Designing a helical minibinder against a DRTGG domain

A surface that mixes exposed hydrocarbon with charge poses a double problem: a binder has to cover the greasy side chains without stranding the polar groups beside them. The target here, a bacterial DRTGG domain-containing protein, presented such a surface to a minibinder of 73 residues. All structures and binding outcomes described here were predicted by computation, and none came from an experiment.

Target sequence: MKISEIKEILKGRMLCGEDRMDAVIVAGGAADLMEDVLAAAAKGCVLLTGVTTDHVIRTSKIVGVETIVIVRGKNPPKEFIEMAKSFEIPLMVTEYSLFVACGRLYMNGIRGLDGSW

Starting binder sequence: QSEFRMILRGLRRRAGKLRPSAAQRRRFRALEREFERVYARLEAAGKSKALEARLDAILKNYSELIYEVKAQQ

Computed backbone of the complex, before any changes:
């Protein structure tokens, strides 16, 4: 599944990384607590979260997250967006809640990295 | 500054679920020792983009070693 398809499924608004919309996602991870972001984030994944602290971007770069989806229509701080741009991580916002966003991706074939369906 | 330690803690938890070789365990420990040295310098300096970049590189190497071990299992 491409980032462009995720954007369509989630009715997302891109904040940066529109030049990487053809990149392919291999799995999904989701967390709403910063300490759980590391458990959910993985190489080649889409990370769905309501957390907008700088830790999210740095963790994502370190582990190889492909794109980040901010849920519940939150407006991330300018510094968060600037860091995503700097690390070249595509960033979007969806109005969907975390559960609904995950559910929509799951129904379209996205799974967790550990094979749990 | 505490974000780096939080990230390392999470990576160590992931590594704990794997079966690394003795050589790979030594590589994990070496990366942790380097992390602690550079982290201490960052704490003393207060704010340093250069030291943060070094911590990023150490943590990335740690993450890559996790993927190396996982690929062998």
């Amino acid at each position: 599944m491409k980032i462009s398809e995720i954007k369509e499924i989630l009715k997302g608004r891109m904040l940066c990384g529109e030049d990487r919309m053809d990149a392919v996602i291999v799995a999904g991870g989701a967390a709403d607590l910063m300490e759980d972001v590391l458990a959910a984030a993985a190489k080649g994944c889409v990370l769905l979260t309501g957390v907008t602290t700088d830790h999210v971007i740095r963790t994502s770069k370190i582990v190889g997250v492909e794109t980040i989806v901010i849920v519940r229509g939150k407006n991330p701080p300018k510094e968060f967006i600037e860091m995503a741009k700097s690390f070249e991580i595509p960033l979007m916002v969806t109005e969907y809640s975390l559960f609904v966003a995950c559910g929509r991706l799951y129904m379209n074939g996205i799974r967790g990295l550990d094979g749990s369906w | 500054q505490s974000e780096f330690r939080m990230i390392l803690r999470g990576l160590r938890r992931r590594a704990g679920k794997l079966r690394p070789s003795a050589a790979q365990r030594r590589r994990f420990r070496a990366l942790e020792r380097e992390f602690e040295r550079v982290y201490a310098r960052l704490e003393a300096a207060g704010k340093s983009k250069a030291l943060e970049a070094r911590l990023d590189a150490i943590l990335k190497n740690y993450s890559e070693l996790i993927y190396e071990v996982k690929a062998q299992q």

The site lay mostly on helices, with the target's hydrophobic Leu38, Ile62 and Val63 among its polar Glu35, Lys43, His55 and Arg58. The binder met it with helices 1 and 3. Each mutant was made from the running best and compared with it.

The first mutation, Ala45Val, changed a residue in binder helix 2 that had no lasting contact with the target. Predicted affinity was essentially unchanged, and the starting design stayed. Valine made no stable contact either, so its extra hydrocarbon probably had nothing on the target to cover.

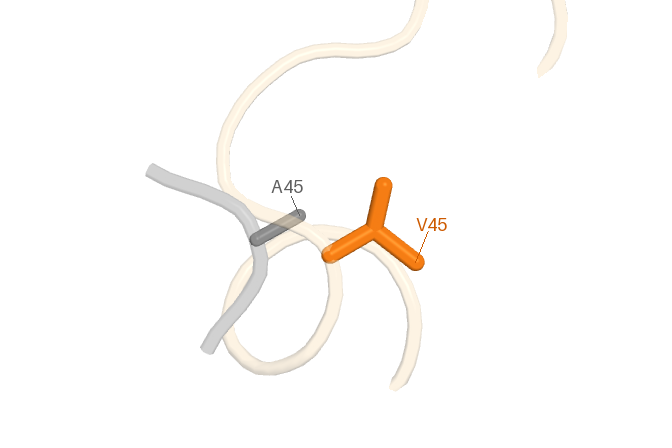
Ala45Val, with the old side chain gray and the new one orange; target residues, blue in close-ups, are too distant to appear. Dashes in these pictures mark polar contacts in a single prediction; some don't hold up in repeat predictions, and the text doesn't count them.

Next came Glu3Tyr in helix 1 together with Ser63Met in helix 3. Glu3 had rested against the target's His55, hydrogen-bonding to it, and formed a salt bridge with Arg58, while Ser63 had only grazed Ile62 and Val63. Predicted affinity was higher, and this mutant became the running best. Tyr3 lay against His55 and Arg58 and hydrogen-bonded to target Thr59, Met63 settled onto Ile62 and Val63, and binder Glu64 gained a salt bridge to target Lys43. Both larger side chains plausibly covered more surface, but their contributions could not be separated.

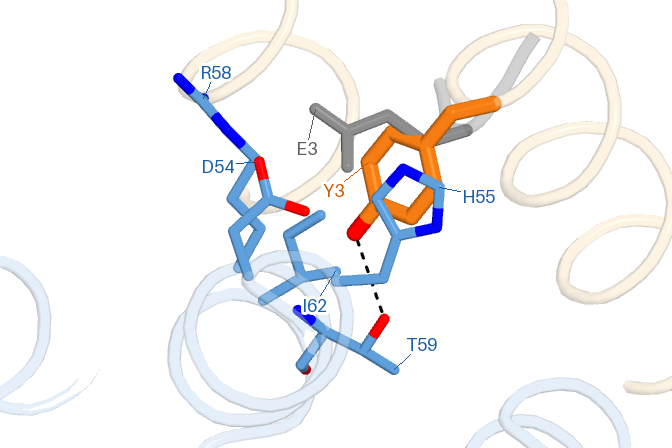
Glu3Tyr beside target His55, Arg58 and Thr59.

Met6Phe replaced a helix 1 residue that now leaned on the target's Glu35. The mutant had higher predicted affinity and was carried forward. Phe6 reached target Leu38 as well as Glu35, and binder Phe4 and Ile7 regained contact with Arg58, although Tyr3 lost it. A broad, rigid ring may have covered Leu38 better than flexible methionine could.

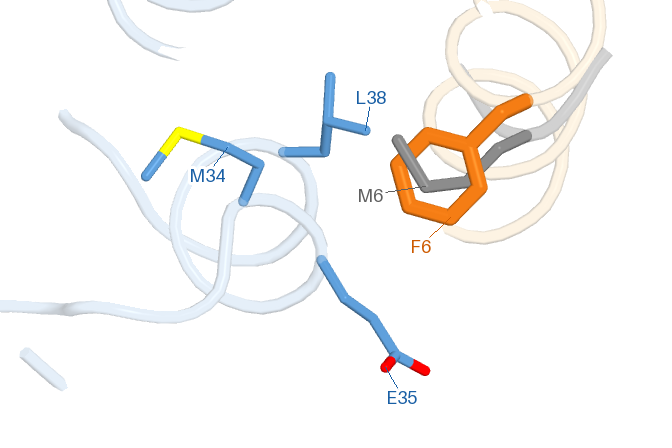
Met6Phe with target Met34, Glu35 and Leu38.

One helical turn along, Gly10Val put a side chain where glycine had merely brushed target Leu38. This left predicted affinity about level, so glycine remained. Valine touched the target's Glu35, Leu38 and Ala39, and the contacts alone did not explain why this brought no gain.

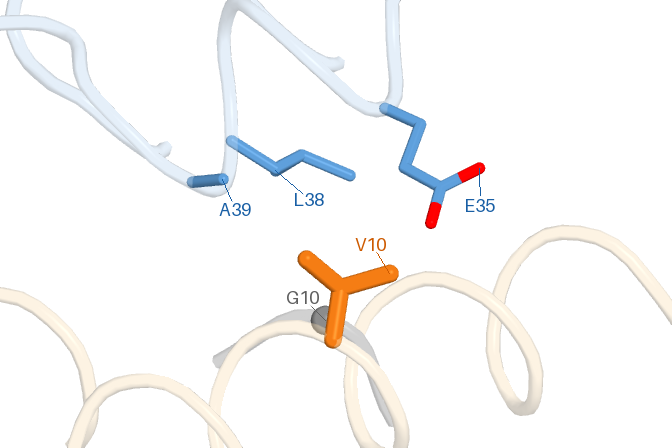
Gly10Val facing target Glu35, Leu38 and Ala39.

Tyr3Gln exchanged the ring that sat against target His55 and hydrogen-bonded to Thr59. Predicted affinity was much lower, and tyrosine was kept. Gln3 contacted His55 and Arg58, with a hydrogen bond to the latter. Farther along the helix, binder Leu11 lost target Leu38, and binder Arg14 lost part of its hold on Ala39 and Ala40. In this background, the mutation may have disturbed the seating of helix 1.

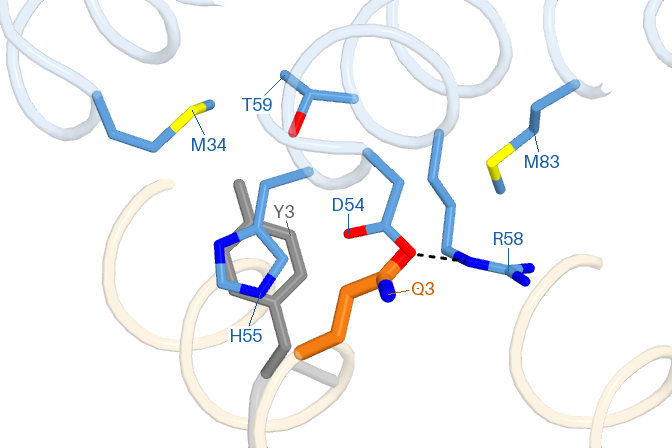
Tyr3Gln among target His55, Arg58 and Thr59.

In helix 3, Lys60Tyr altered a residue that scarcely reached the target's Lys61 and Ile62. No clear change in predicted affinity followed, and the running best stood. Tyrosine rested on Ile62, apparently adding too little to matter.

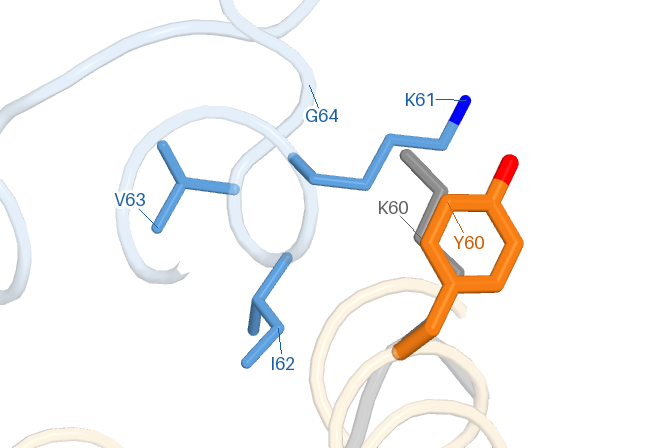
Lys60Tyr near target Lys61, Ile62 and Val63.

Asp56Met and Met63Glu were made together in helix 3. Asp56 had formed a salt bridge with target Arg58, and Met63 had covered Ile62 and Val63. The pair gave far lower predicted affinity and was dropped. Met56 lay against the target's Arg58, Ile62 and Phe87, while Glu63 stayed over Ile62 and Val63. A charge pair was gone and a carboxylate now faced hydrocarbon, which cannot replace the water around a charge. Either change could have caused the loss.

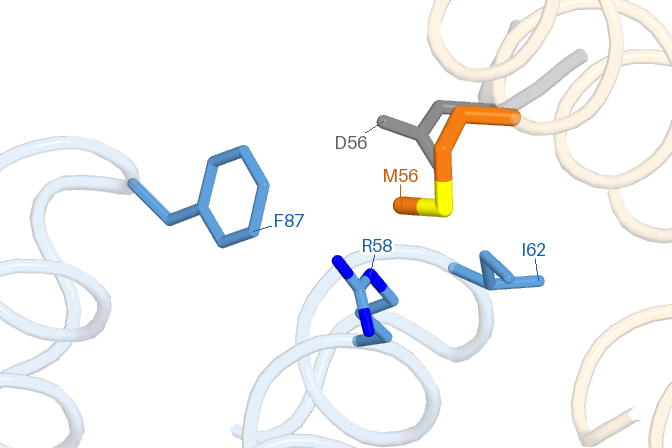
Asp56Met with target Arg58, Ile62 and Phe87.

Leu59Ala shortened a helix 3 side chain that pressed against target Ile62. Predicted affinity came out lower, so leucine stayed. Alanine still touched Ile62, but helix 1 contacts shifted, with binder Phe4 and Ile7 leaving Arg58 and Leu11 leaving Leu38. Leucine's bulk probably helped to position the surrounding interface.

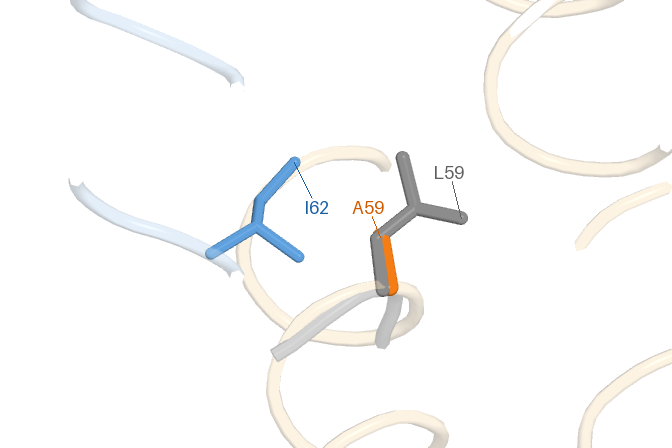
Leu59Ala opposite target Ile62.

Another mutant combined Tyr3Gln with Tyr67Asn. Tyr3 had engaged target His55 and Thr59, while Tyr67, in helix 3, had lain along target Lys43 and hydrogen-bonded to the backbone of Ala41, Lys43 and Val63. The result was a much lower predicted affinity, and neither mutation was kept. Gln3 again bonded to Arg58, whereas Asn67 hardly reached Lys43 and made none of the backbone bonds. Asparagine was probably too short, but Tyr3Gln alone had already caused a large drop, so the cost at position 67 remained unknown.

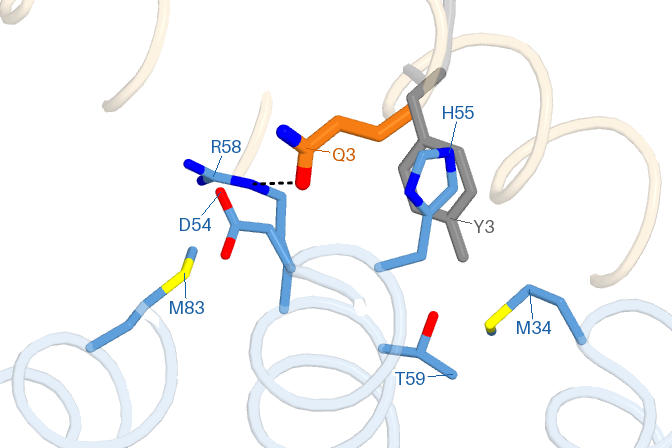
Tyr3Gln in the double mutant, with target His55, Arg58 and Thr59.

Arg14Lys swapped one positive residue for another in helix 1. Arginine had hydrogen-bonded to the target backbone at Leu38, Ala39 and Ala41 and rested on Ala39 and Ala40. With lysine, predicted affinity was lower, and arginine was retained. Lys14 touched Leu38 but made none of those bonds. Carbonyl groups lie exposed where a helix ends, and arginine's broad guanidinium group can reach several at once, which likely mattered more than charge alone.

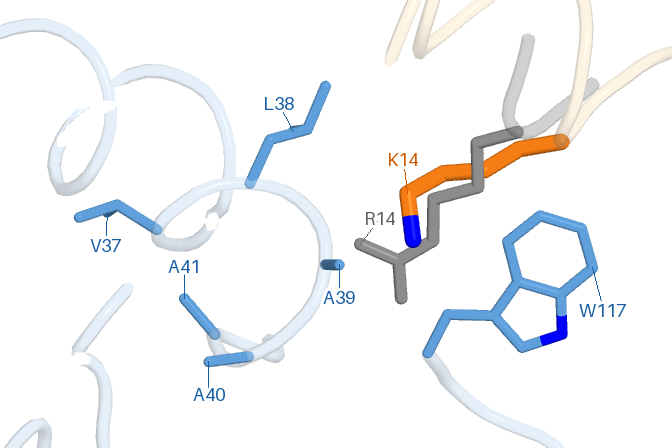
Arg14Lys beside target Leu38, Ala39, Ala40 and Ala41.

Leu11Asp changed a helix 1 residue in contact with target Leu38. Predicted affinity was far lower, and the mutant was set aside. It could not be placed on the target with confidence, so its contacts were unknown. A charge in this hydrophobic spot may have disrupted the interface or the binder's own fold.

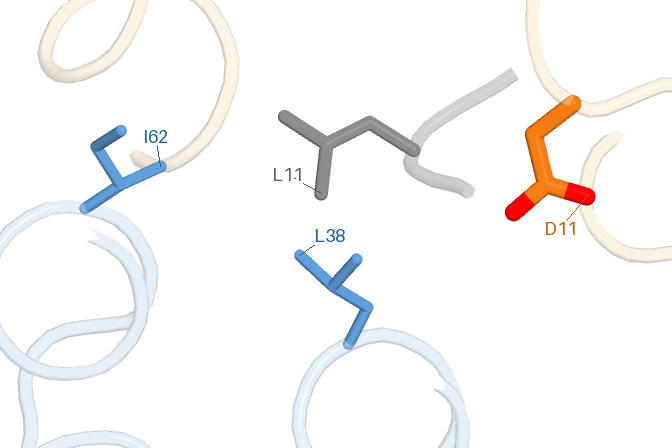
Leu11Asp laid onto the earlier design's pose, with target Leu38 and Ile62.

Lys60Ile returned to the lysine that skimmed target Lys61 and Ile62. Predicted affinity was higher, making this the running best. Ile60 fitted against both residues, and binder Asp56 gained contact with target Phe87. Since tyrosine had engaged only Ile62 and brought no gain, the compact branched shape probably counted for more than removal of the charge.

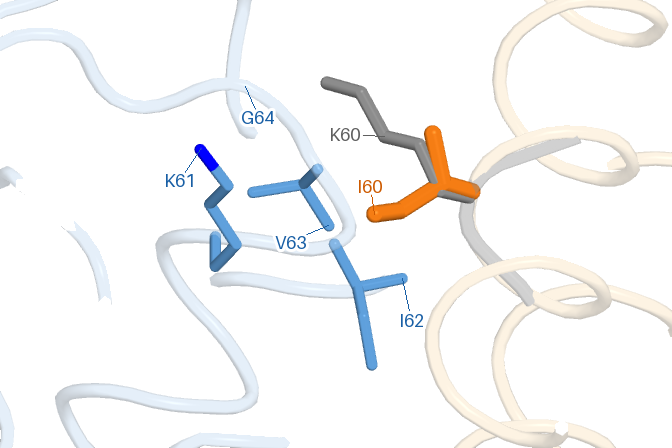
Lys60Ile near target Lys61, Ile62 and Val63.

Glu64Pro replaced the helix 3 glutamate that paired with target Lys43. This mutant's predicted affinity was much lower, and glutamate stayed. Proline made no persistent target contact, and binder Tyr67 lost its bond to the Ala41 backbone. Lacking a backbone amide hydrogen, proline may have distorted the helix in addition to removing the salt bridge.

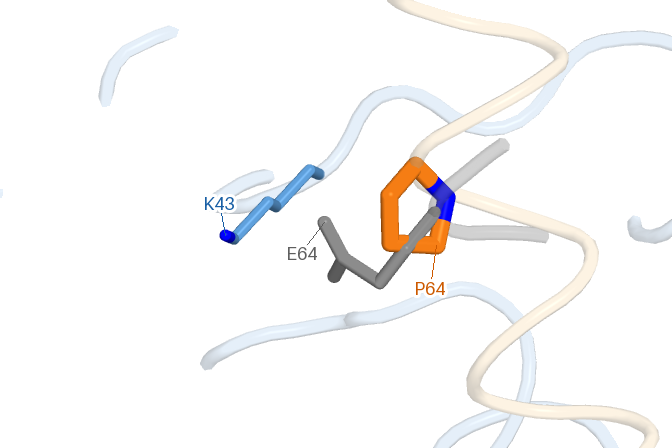
Glu64Pro with target Lys43.

In helix 1, Ile7Tyr changed a side chain lying against target Arg58 and Ile62. Lower predicted affinity followed, and isoleucine was kept. Tyr7 preserved those contacts and added target Leu38, Thr59 and a hydrogen bond to His55, but binder Tyr3 lost its bond to Thr59 and Tyr67 its bond to Ala41. The ring seemed to win its contacts at the expense of the wider fit.

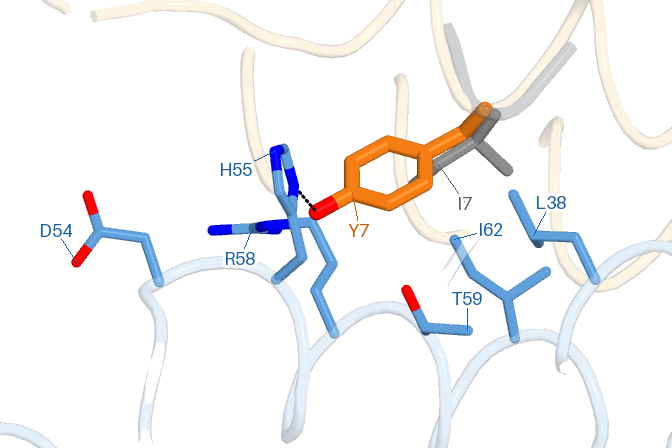
Ile7Tyr among target Leu38, His55, Arg58, Thr59 and Ile62.

Tyr3Gln was then made in the design carrying Ile60, where tyrosine still touched target His55 and bonded to Thr59. Predicted affinity was about the same, and the running best was unchanged. Gln3 made the same contacts with His55 and Arg58 as before, but nothing was lost elsewhere. The earlier penalty therefore seemed to depend on the rest of the binder, and did not show a strict need for tyrosine.

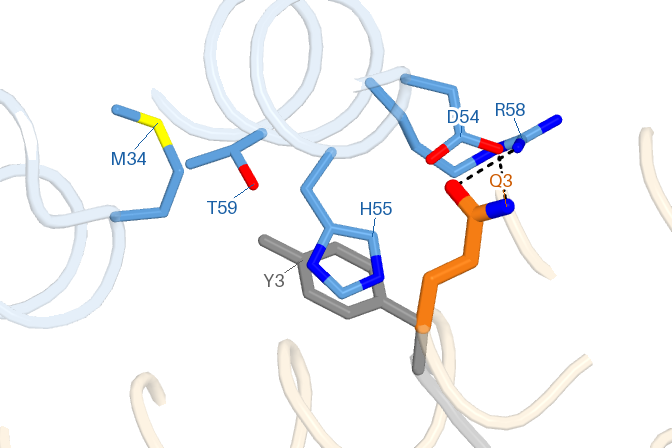
Tyr3Gln in the Ile60 background, with target His55, Arg58 and Thr59.

Leu59Val revisited the leucine resting on target Ile62. Predicted affinity was much lower, and the mutation was not adopted. Valine still met Ile62, but binder Glu52 lost its salt bridge to target Arg58 and Asp56 lost contact with Phe87. Both shorter residues tried here had lowered predicted affinity, suggesting that leucine's reach mattered. Valine's poorer suitability for helices might explain why it cost more than alanine, though the backgrounds differed.

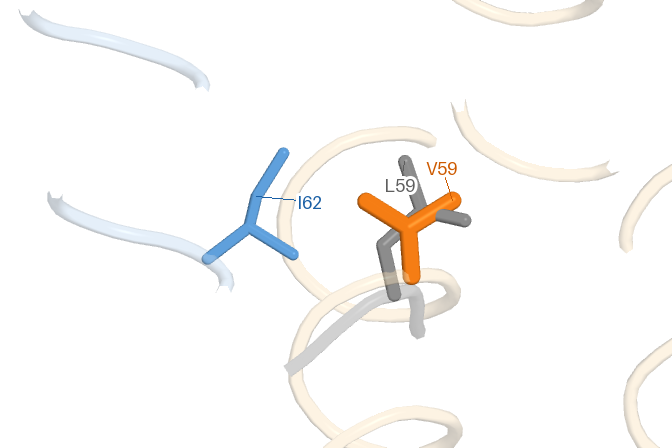
Leu59Val opposite target Ile62.

The best design overall carried Glu3Tyr, Met6Phe, Lys60Ile and Ser63Met. Its predicted affinity was much higher than that of the starting binder, and its interface was modelled with confidence.

Final binder sequence: QSYFRFILRGLRRRAGKLRPSAAQRRRFRALEREFERVYARLEAAGKSKALEARLDAILINYMELIYEVKAQQ

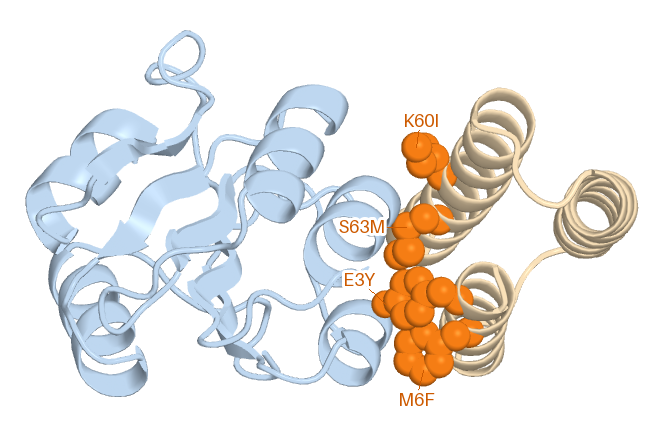
The final complex, with the target pale blue, the binder pale orange and side chains that differ from the start as orange spheres.

The predictions favored well-fitted hydrophobic cover for the target's Leu38, Ile62 and Val63: an aromatic ring at binder position 6, isoleucine at 7 and 60, and leucine at 59. Methionine at 63 and tyrosine at 3 were favored as a pair, although glutamine served about as well at 3 once Ile60 was present. Around this patch, the preferred design held the target backbone with Arg14 and Tyr67, and offered acidic partners to the target's positive residues, Glu52 and Asp56 for Arg58 and Glu64 for Lys43.

The predictions disfavored aspartate in place of Leu11, proline at 64, a shorter residue at 59, tyrosine's bulk at 7 and lysine at 14, as well as exchanging the acidic and hydrophobic roles of positions 56 and 63. Extra contacts alone did not ensure higher predicted affinity, which appeared to depend on side chains suiting the local shape and chemistry while leaving both helices well seated.